The target is Skp, the periplasmic chaperone for outer membrane proteins, from Bacteroidota.

Target sequence: MKFFKFTFVALMLLVATATASAQKFGYVNSAELLSELPATKAAESNLEGLQKQLQKKGQSLVESFQTDYQTLQTAAQQGTLSPKQQQEEAAKLQKREEEISSFEQQMMSDLQKKRQELLTPIYDSINNAIKEVAEENGFQFIFDEQVLLYGQDSQDVTSLVRAKLEI

Starting minibinder sequence: SDYSEELSKLLVEYLLARFSGGDFSEAKKKIKRKIKRLFIEYIRSGGDDSDAAIFAIAFEIVA

Co-folded model of the target and the binder:
Amino acid sequence: MKFFKFTFVALMLLVATATASAQKFGYVNSAELLSELPATKAAESNLEGLQKQLQKKGQSLVESFQTDYQTLQTAAQQGTLSPKQQQEEAAKLQKREEEISSFEQQMMSDLQKKRQELLTPIYDSINNAIKEVAEENGFQFIFDEQVLLYGQDSQDVTSLVRAKLEI
Amino acid sequence: SDYSEELSKLLVEYLLARFSGGDFSEAKKKIKRKIKRLFIEYIRSGGDDSDAAIFAIAFEIVA
């Protein structure tokens, strides 16, 4: 009755080899998914609107600088300013430039903060969908396509993640 | 003066470029070079005190 023992050992080896070979990798085009989401398009539109609003405020500050410059230029040409008054008017121009520089820094900070506020929940939604695909399909790793030089088409989970996001 | 008017145009161009949304590093270098050239011309022409203060401010602005 040695045949039953050989058959049992052979079956156990087949099961063991099957389990030992089961690392499963996927990859996803997360940038494509991000660009397809309606929330991303809404966020981009909001950011564009904010950027245009802030640019218009910046242009208004430059117009104020230009007005003050023209005032100094006219007074200097007419010889109506003492040297001290010329220095005081020049200091106003420097203060205008400092206001413009401060506003530019605040504009860049506000745009970056707003971008993070709008995009973070979208990134979280994509990451959660990727996690669900991995758990449902037995993937141990899902890579962003951007870090890969090559991946087999059968390991591209972009369509599965897209379905999870309902887009 | 003609120098003060040209300098005003260069300063406005510089300040507006900061809001254009592009990489203004090249625009900054180009405008700074134009202001430096204008200052050299002003000195060679015998320069007056009314423009000297404005040039000093321009160099601080584009520093």

All structures and outcomes here are computed predictions, not laboratory measurements.

What does S4A, near the start of the binder's first helix, do to binding?

Prediction: The swap is expected to hurt. Binder Ser4 hydrogen-bonds to target Tyr69 through both backbone and side chain, and rests against target Gln73. Losing its hydroxyl is a plausible cause, but the mutant cannot be placed reliably on the target, so its contacts are unknown. The starting design remains the reference, the best design so far.

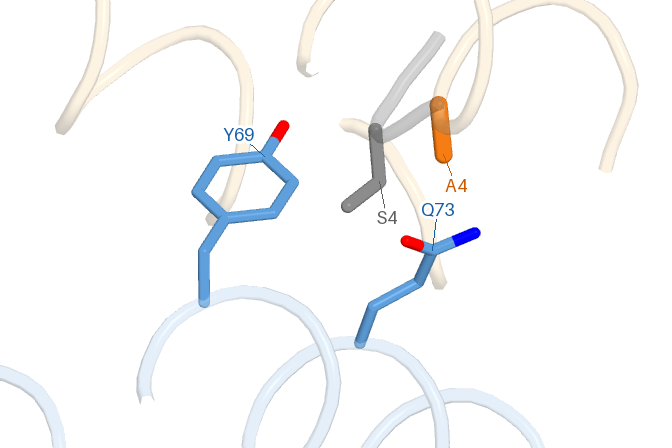
S4A beside target Tyr69 and Gln73, with the old side chain gray, the new one orange and target residues blue. Only one of the repeated predictions is pictured each time, with dashes for its possible hydrogen bonds; some don't hold up in repeat predictions, and the text doesn't count them.

How does the neighboring swap E5Q fare?

Prediction: Predicted binding is essentially unchanged. Glutamate and glutamine both just graze target Gln73, suggesting that the charge matters little here. Elsewhere, binder Phe19 loses contact with target Val62 at no evident cost. The swap is not kept.

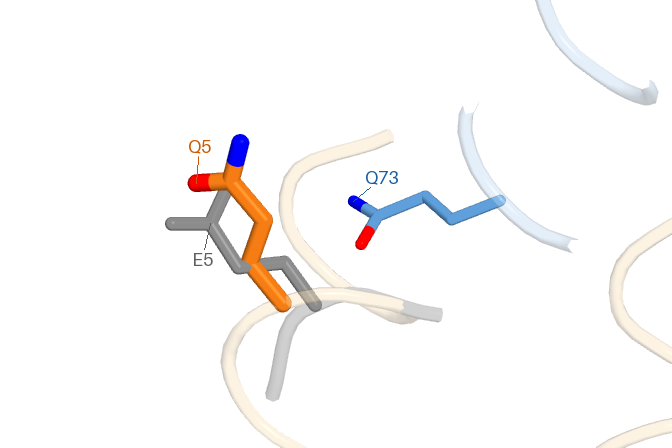
E5Q beside target Gln73.

What happens with S8L, a turn further along the first helix?

Prediction: Predicted binding is improved. Serine touches only target Tyr69, whereas leucine also reaches target Gln66 and Gln70. The larger, nonpolar side chain probably covers more of the tyrosine ring and the glutamines' carbon stems. Binder Ser4 also gains a hydrogen bond to target Gln73. This mutant becomes the reference.

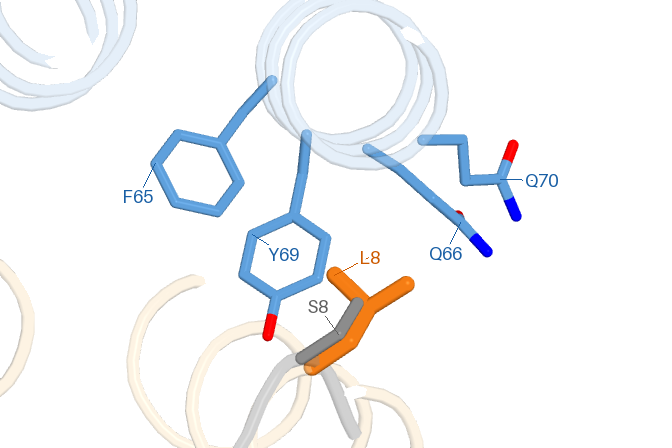
S8L with target Phe65, Gln66, Tyr69 and Gln70.

What does E5Q do with Leu8 in the binder?

Prediction: It is expected to make little difference. Binder Glu5 now hydrogen-bonds to target Gln73, while glutamine only brushes that residue. The bond seems to be worth little, as is common where water can substitute for a partner. Glu5 stays.

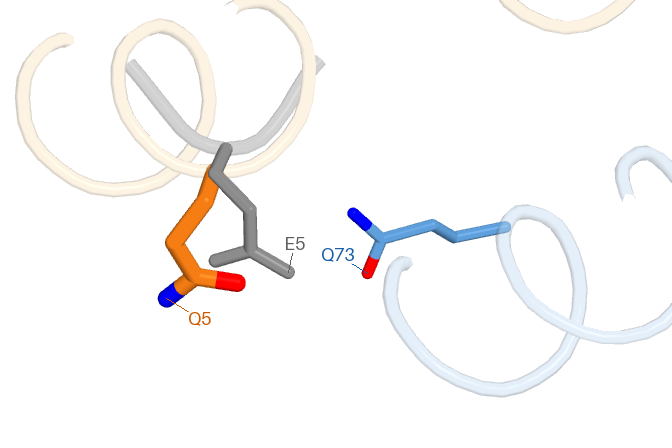
E5Q next to target Gln73.

How does D49S, in the binder's third helix, affect binding?

Prediction: Predicted binding stays about the same. Aspartate makes only glancing contact with target Gln86, and serine has no lasting partner on the target. There appears to be little to lose by shortening this side chain or removing its charge. The reference stands.

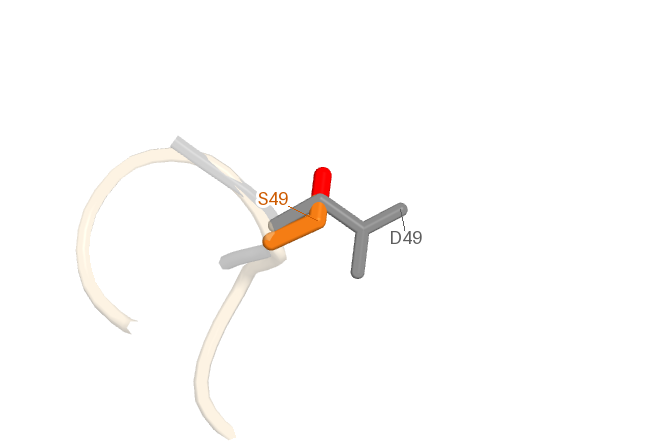
D49S, with no target residue close enough to be drawn.

What about D49Y at the same position?

Prediction: This swap is expected to hurt badly. The aspartate hardly reaches target Gln86, yet with tyrosine no dependable bound arrangement emerges. The large ring may be hard to accommodate at this edge of the interface, though the contacts do not explain so large a loss. The binder keeps Asp49.

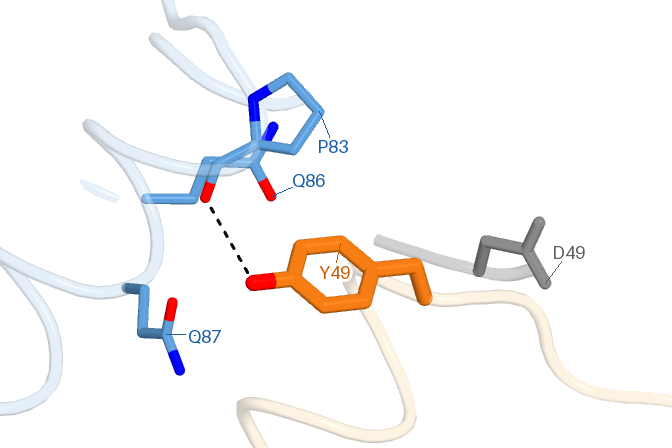
D49Y with target Pro83, Gln86 and Gln87.

What is the effect of F19Y, toward the far end of the first helix?

Prediction: Predicted binding is reduced. Binder Phe19 nestles among target Gln55, Gly58, Val62, Ile100, Phe103, Glu104 and Met107, and its backbone hydrogen-bonds to Gln55. Tyrosine retains most of this and adds a hydrogen bond to the backbone of target Ile100, but loses Val62. In this largely nonpolar pocket, stripping water from the hydroxyl may cost more than the new bond repays. Phe19 stays.

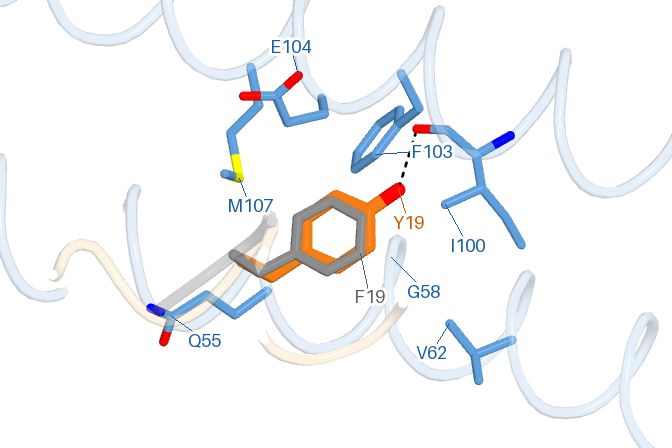
F19Y among target Gln55, Gly58, Val62, Ile100, Phe103, Glu104 and Met107.

How does the third-helix mutant D49H compare with the reference?

Prediction: Predicted binding is about unchanged. The faint contact with target Gln86 fades, and histidine settles against nothing on the target. Since this smaller ring and serine are both tolerated, tyrosine's penalty more likely reflects its size or character than the loss of negative charge. The swap is not adopted.

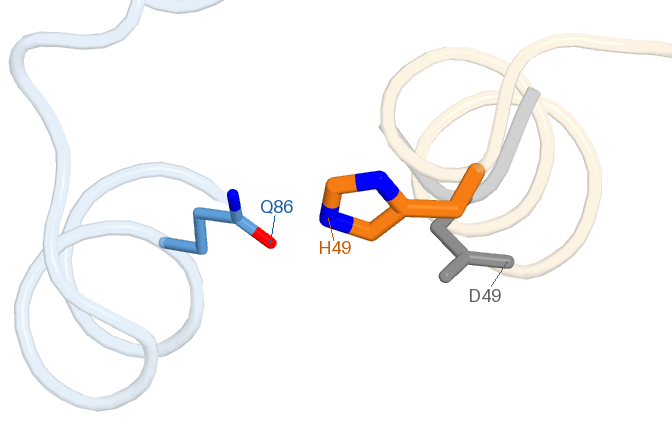
D49H beside target Gln86.

What does L8W do in the first helix?

Prediction: Predicted binding is sharply reduced. Leucine lies across target Gln66, Tyr69 and Gln70, while the tryptophan mutant yields no trustworthy model of the complex. Taken with S8L, this suggests a size window: serine leaves surface uncovered, leucine fits, and a rigid double ring is too much. The binder retains Leu8.

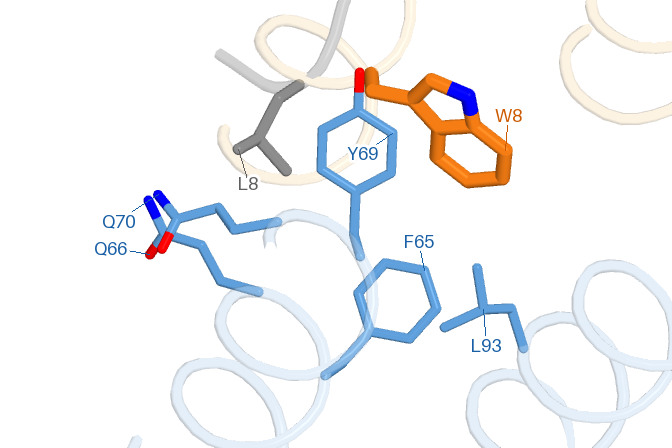
L8W with target Phe65, Gln66, Tyr69, Gln70 and Leu93.

How does L16R, two turns along that helix, fare?

Prediction: It is expected to hurt. Leucine contacts target Gln59 and Val62, and arginine keeps only Val62. Other losses follow: binder Ser4 gives up its hydrogen bond to target Gln73, and binder Leu11 and Val12 part from target Tyr69 and Val62, respectively. A long, charged side chain beside a nonpolar valine may disturb how the whole helix sits. Leu16 stays.

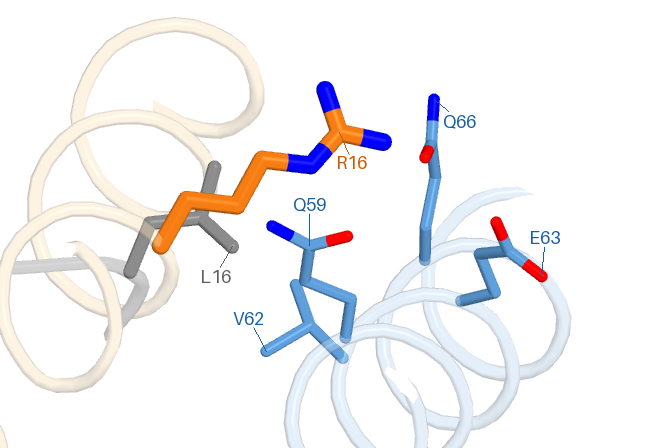
L16R with target Gln59, Val62, Glu63 and Gln66.

What happens with S4V, early in the first helix?

Prediction: Predicted binding is reduced. Valine preserves the backbone hydrogen bond to target Tyr69 and leans on both Tyr69 and Gln73, but cannot make serine's side-chain hydrogen bonds to them. Nonpolar contact appears to be a poor replacement for the hydroxyl. The mutant is set aside.

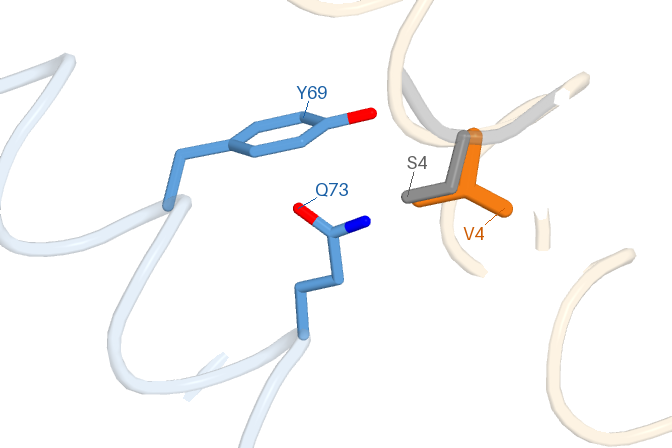
S4V beside target Tyr69 and Gln73.

And what does S4N do there?

Prediction: This swap is also expected to hurt. Asparagine keeps the backbone bond to target Tyr69 and touches target Gln73, but its amide does not reproduce serine's side-chain bonds. Polarity alone seems insufficient: the alanine, valine and asparagine results together point to the reach and geometry of a small hydroxyl. The binder keeps Ser4.

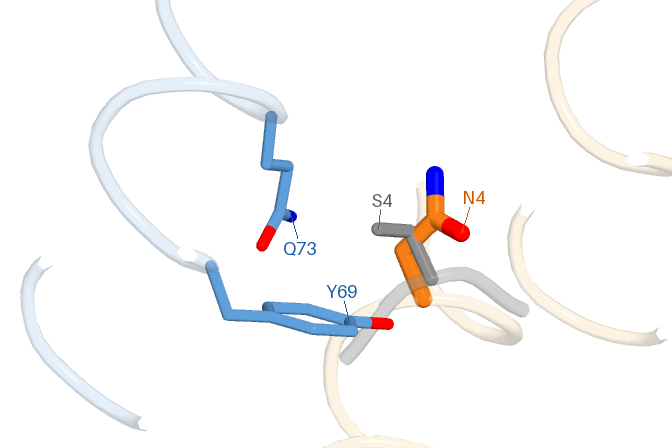
S4N beside target Tyr69 and Gln73.

How does I54Y, in the third helix, affect binding?

Prediction: It is expected to be roughly neutral. Like isoleucine, tyrosine sits against target Tyr69 and Leu72, and it adds a hydrogen bond to the backbone of target Gln73. However, binder Leu11 loses target Tyr69 and binder Val12 loses target Val62, so the local gain may be offset along the first helix. The reference is retained.

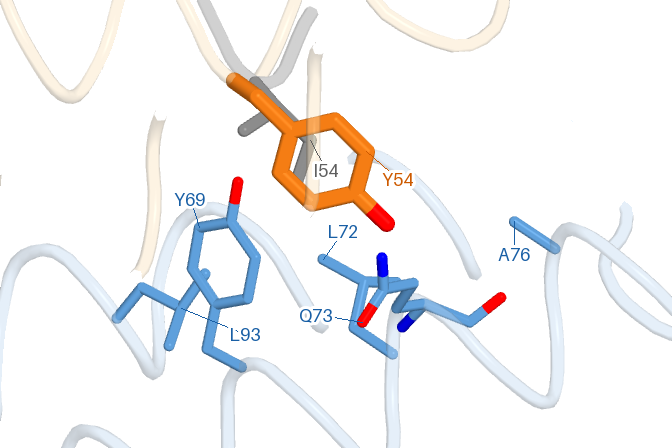
I54Y with target Tyr69, Leu72, Gln73, Ala76 and Leu93.

What is the effect of L15K in the first helix?

Prediction: Predicted binding is greatly reduced. Binder Leu15 fits against a hydrophobic cluster of target Val62, Phe65 and Ile100. The lysine mutant's position on the target is too uncertain to assign contacts. A likely reason is that binding in the same way would bury a positive charge among nonpolar side chains. Leu15 stays.

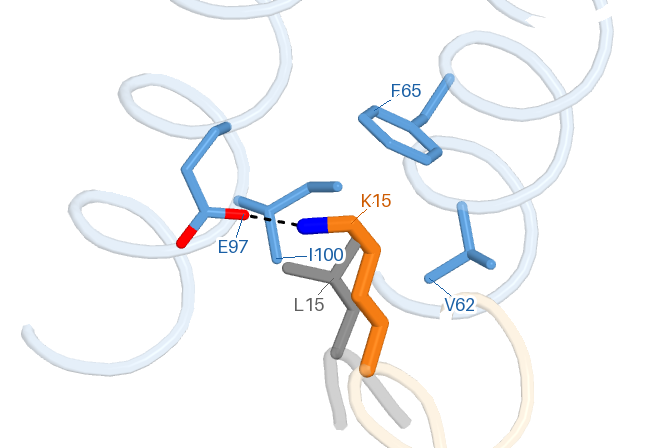
L15K with target Val62, Phe65, Glu97 and Ile100.

How does I54F fare in the third helix?

Prediction: The swap is expected to help. Phenylalanine maintains isoleucine's contacts with target Tyr69 and Leu72 and extends to target Gln73 and Ala76. The broad ring probably covers this stretch of helix more fully. Tyrosine brings no such benefit, which suggests that accommodating its hydroxyl cancels the ring's advantage. This mutant, carrying S8L+I54F, is the new reference.

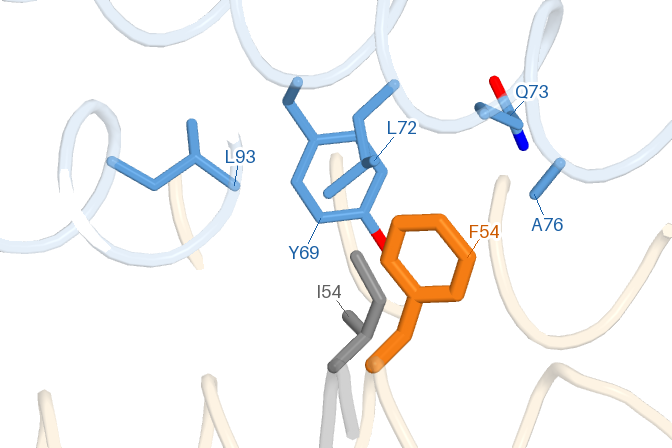
I54F with target Tyr69, Leu72, Gln73, Ala76 and Leu93.

What does the adjacent swap A53I do?

Prediction: Predicted binding is improved. Alanine has no consistent contact with the target, whereas isoleucine reaches target Gln86. The longer, branched side chain likely widens the interface by covering the nonpolar part of that glutamine. The reference now carries S8L+A53I+I54F.

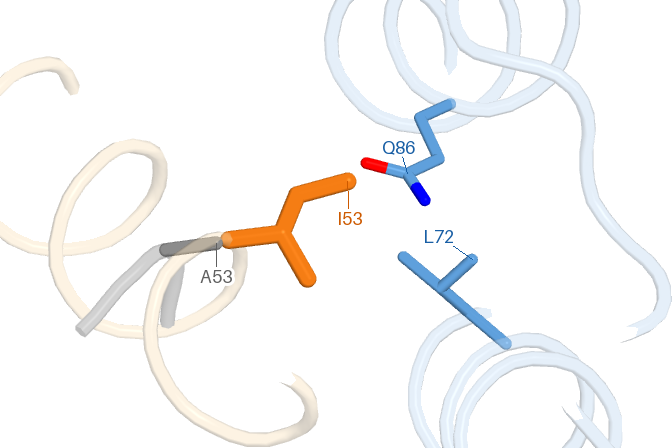
A53I with target Leu72 and Gln86.

What happens with R18Q, late in the first helix?

Prediction: Predicted binding is effectively unchanged. Arginine forms a salt bridge with target Glu97, hydrogen-bonds to target Ser101 and lies along Ser101 and Glu104. Glutamine retains only the Glu104 contact, while binder Phe24 newly meets that same residue. This may compensate, or the polar bonds may contribute little in competition with water. Arg18 stays in the binder.

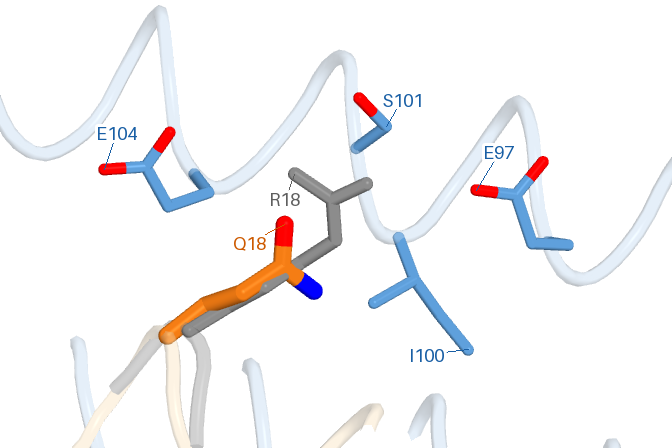
R18Q with target Glu97, Ile100, Ser101 and Glu104.

How does E5Q behave on the S8L+A53I+I54F reference?

Prediction: It is expected neither to help nor to hurt appreciably. Glutamate's hydrogen bond to target Gln73 again gives way to a fleeting touch. The same outcome in three backgrounds suggests that the interface does not depend on this charge. The reference stands.

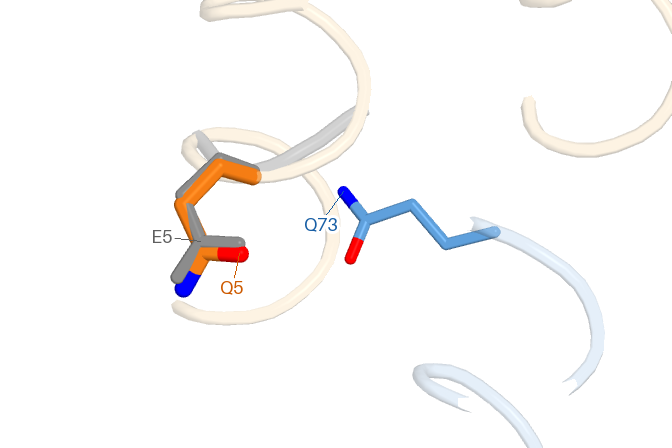
E5Q alongside target Gln73.

What is the effect of I61N, near the binder's C-terminus?

Prediction: Predicted binding is reduced. Isoleucine and asparagine both contact target Phe65 and Glu97, so the list of partners does not explain the loss. Presumably a polar amide suits the phenylalanine ring less well than a branched hydrocarbon does. The binder keeps Ile61.

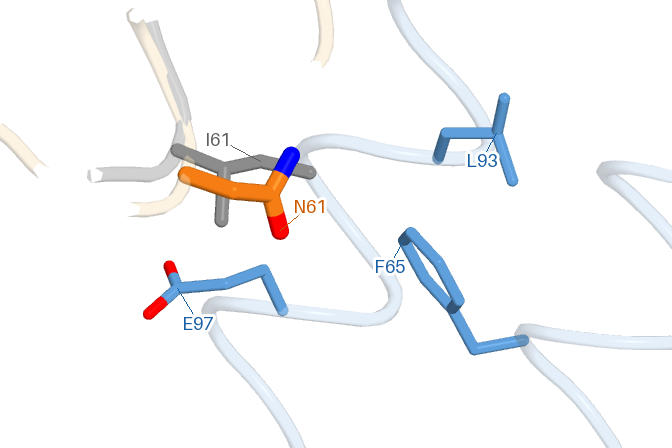
I61N with target Phe65, Leu93 and Glu97.

The best design overall is S8L+A53I+I54F. Its predicted binding is greatly improved over the start, and its interface is modelled with confidence.

Final sequence: SDYSEELLKLLVEYLLARFSGGDFSEAKKKIKRKIKRLFIEYIRSGGDDSDAIFFAIAFEIVA

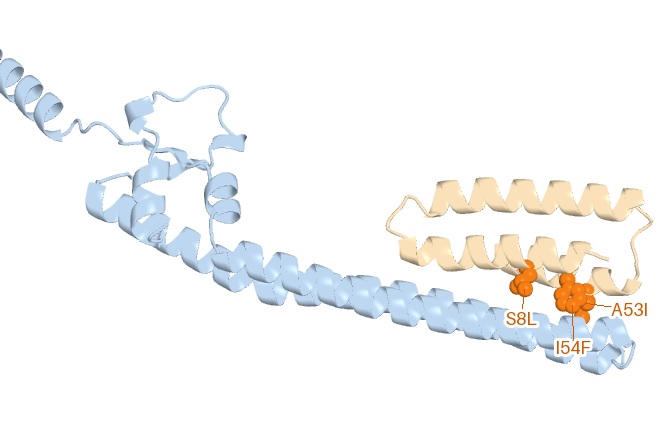
The whole final complex, with the target pale blue, the binder pale orange and the side chains of S8L+A53I+I54F as orange spheres.

Against Skp, the predictions favor a mostly nonpolar face built from the binder's first and third helices. On the first, they favor a medium-sized Leu8 across target Gln66, Tyr69 and Gln70, Leu15 against target Val62, Phe65 and Ile100, Leu16 beside target Gln59 and Val62, and a plain Phe19 ring near target Ile100, Phe103 and Met107. On the third, they favor a branched Ile53 reaching target Gln86, an aromatic Phe54 spanning target Tyr69 to Ala76, and a hydrophobic Ile61 against target Phe65. Binder Leu11, Val12 and Ile57 complete this face but are untested.

The clearest polar preference is for binder Ser4, a small hydroxyl beside target Tyr69 and Gln73, while the charges of binder Glu5, Arg18 and Asp49 each appear dispensable. The predictions disfavor positive charge at binder positions 15 and 16, an amide at 61, an added hydroxyl at 19, tryptophan at 8 and tyrosine at 49. They reward well-fitted nonpolar side chains that extend the contact surface more than swaps that simply add a hydrogen bond.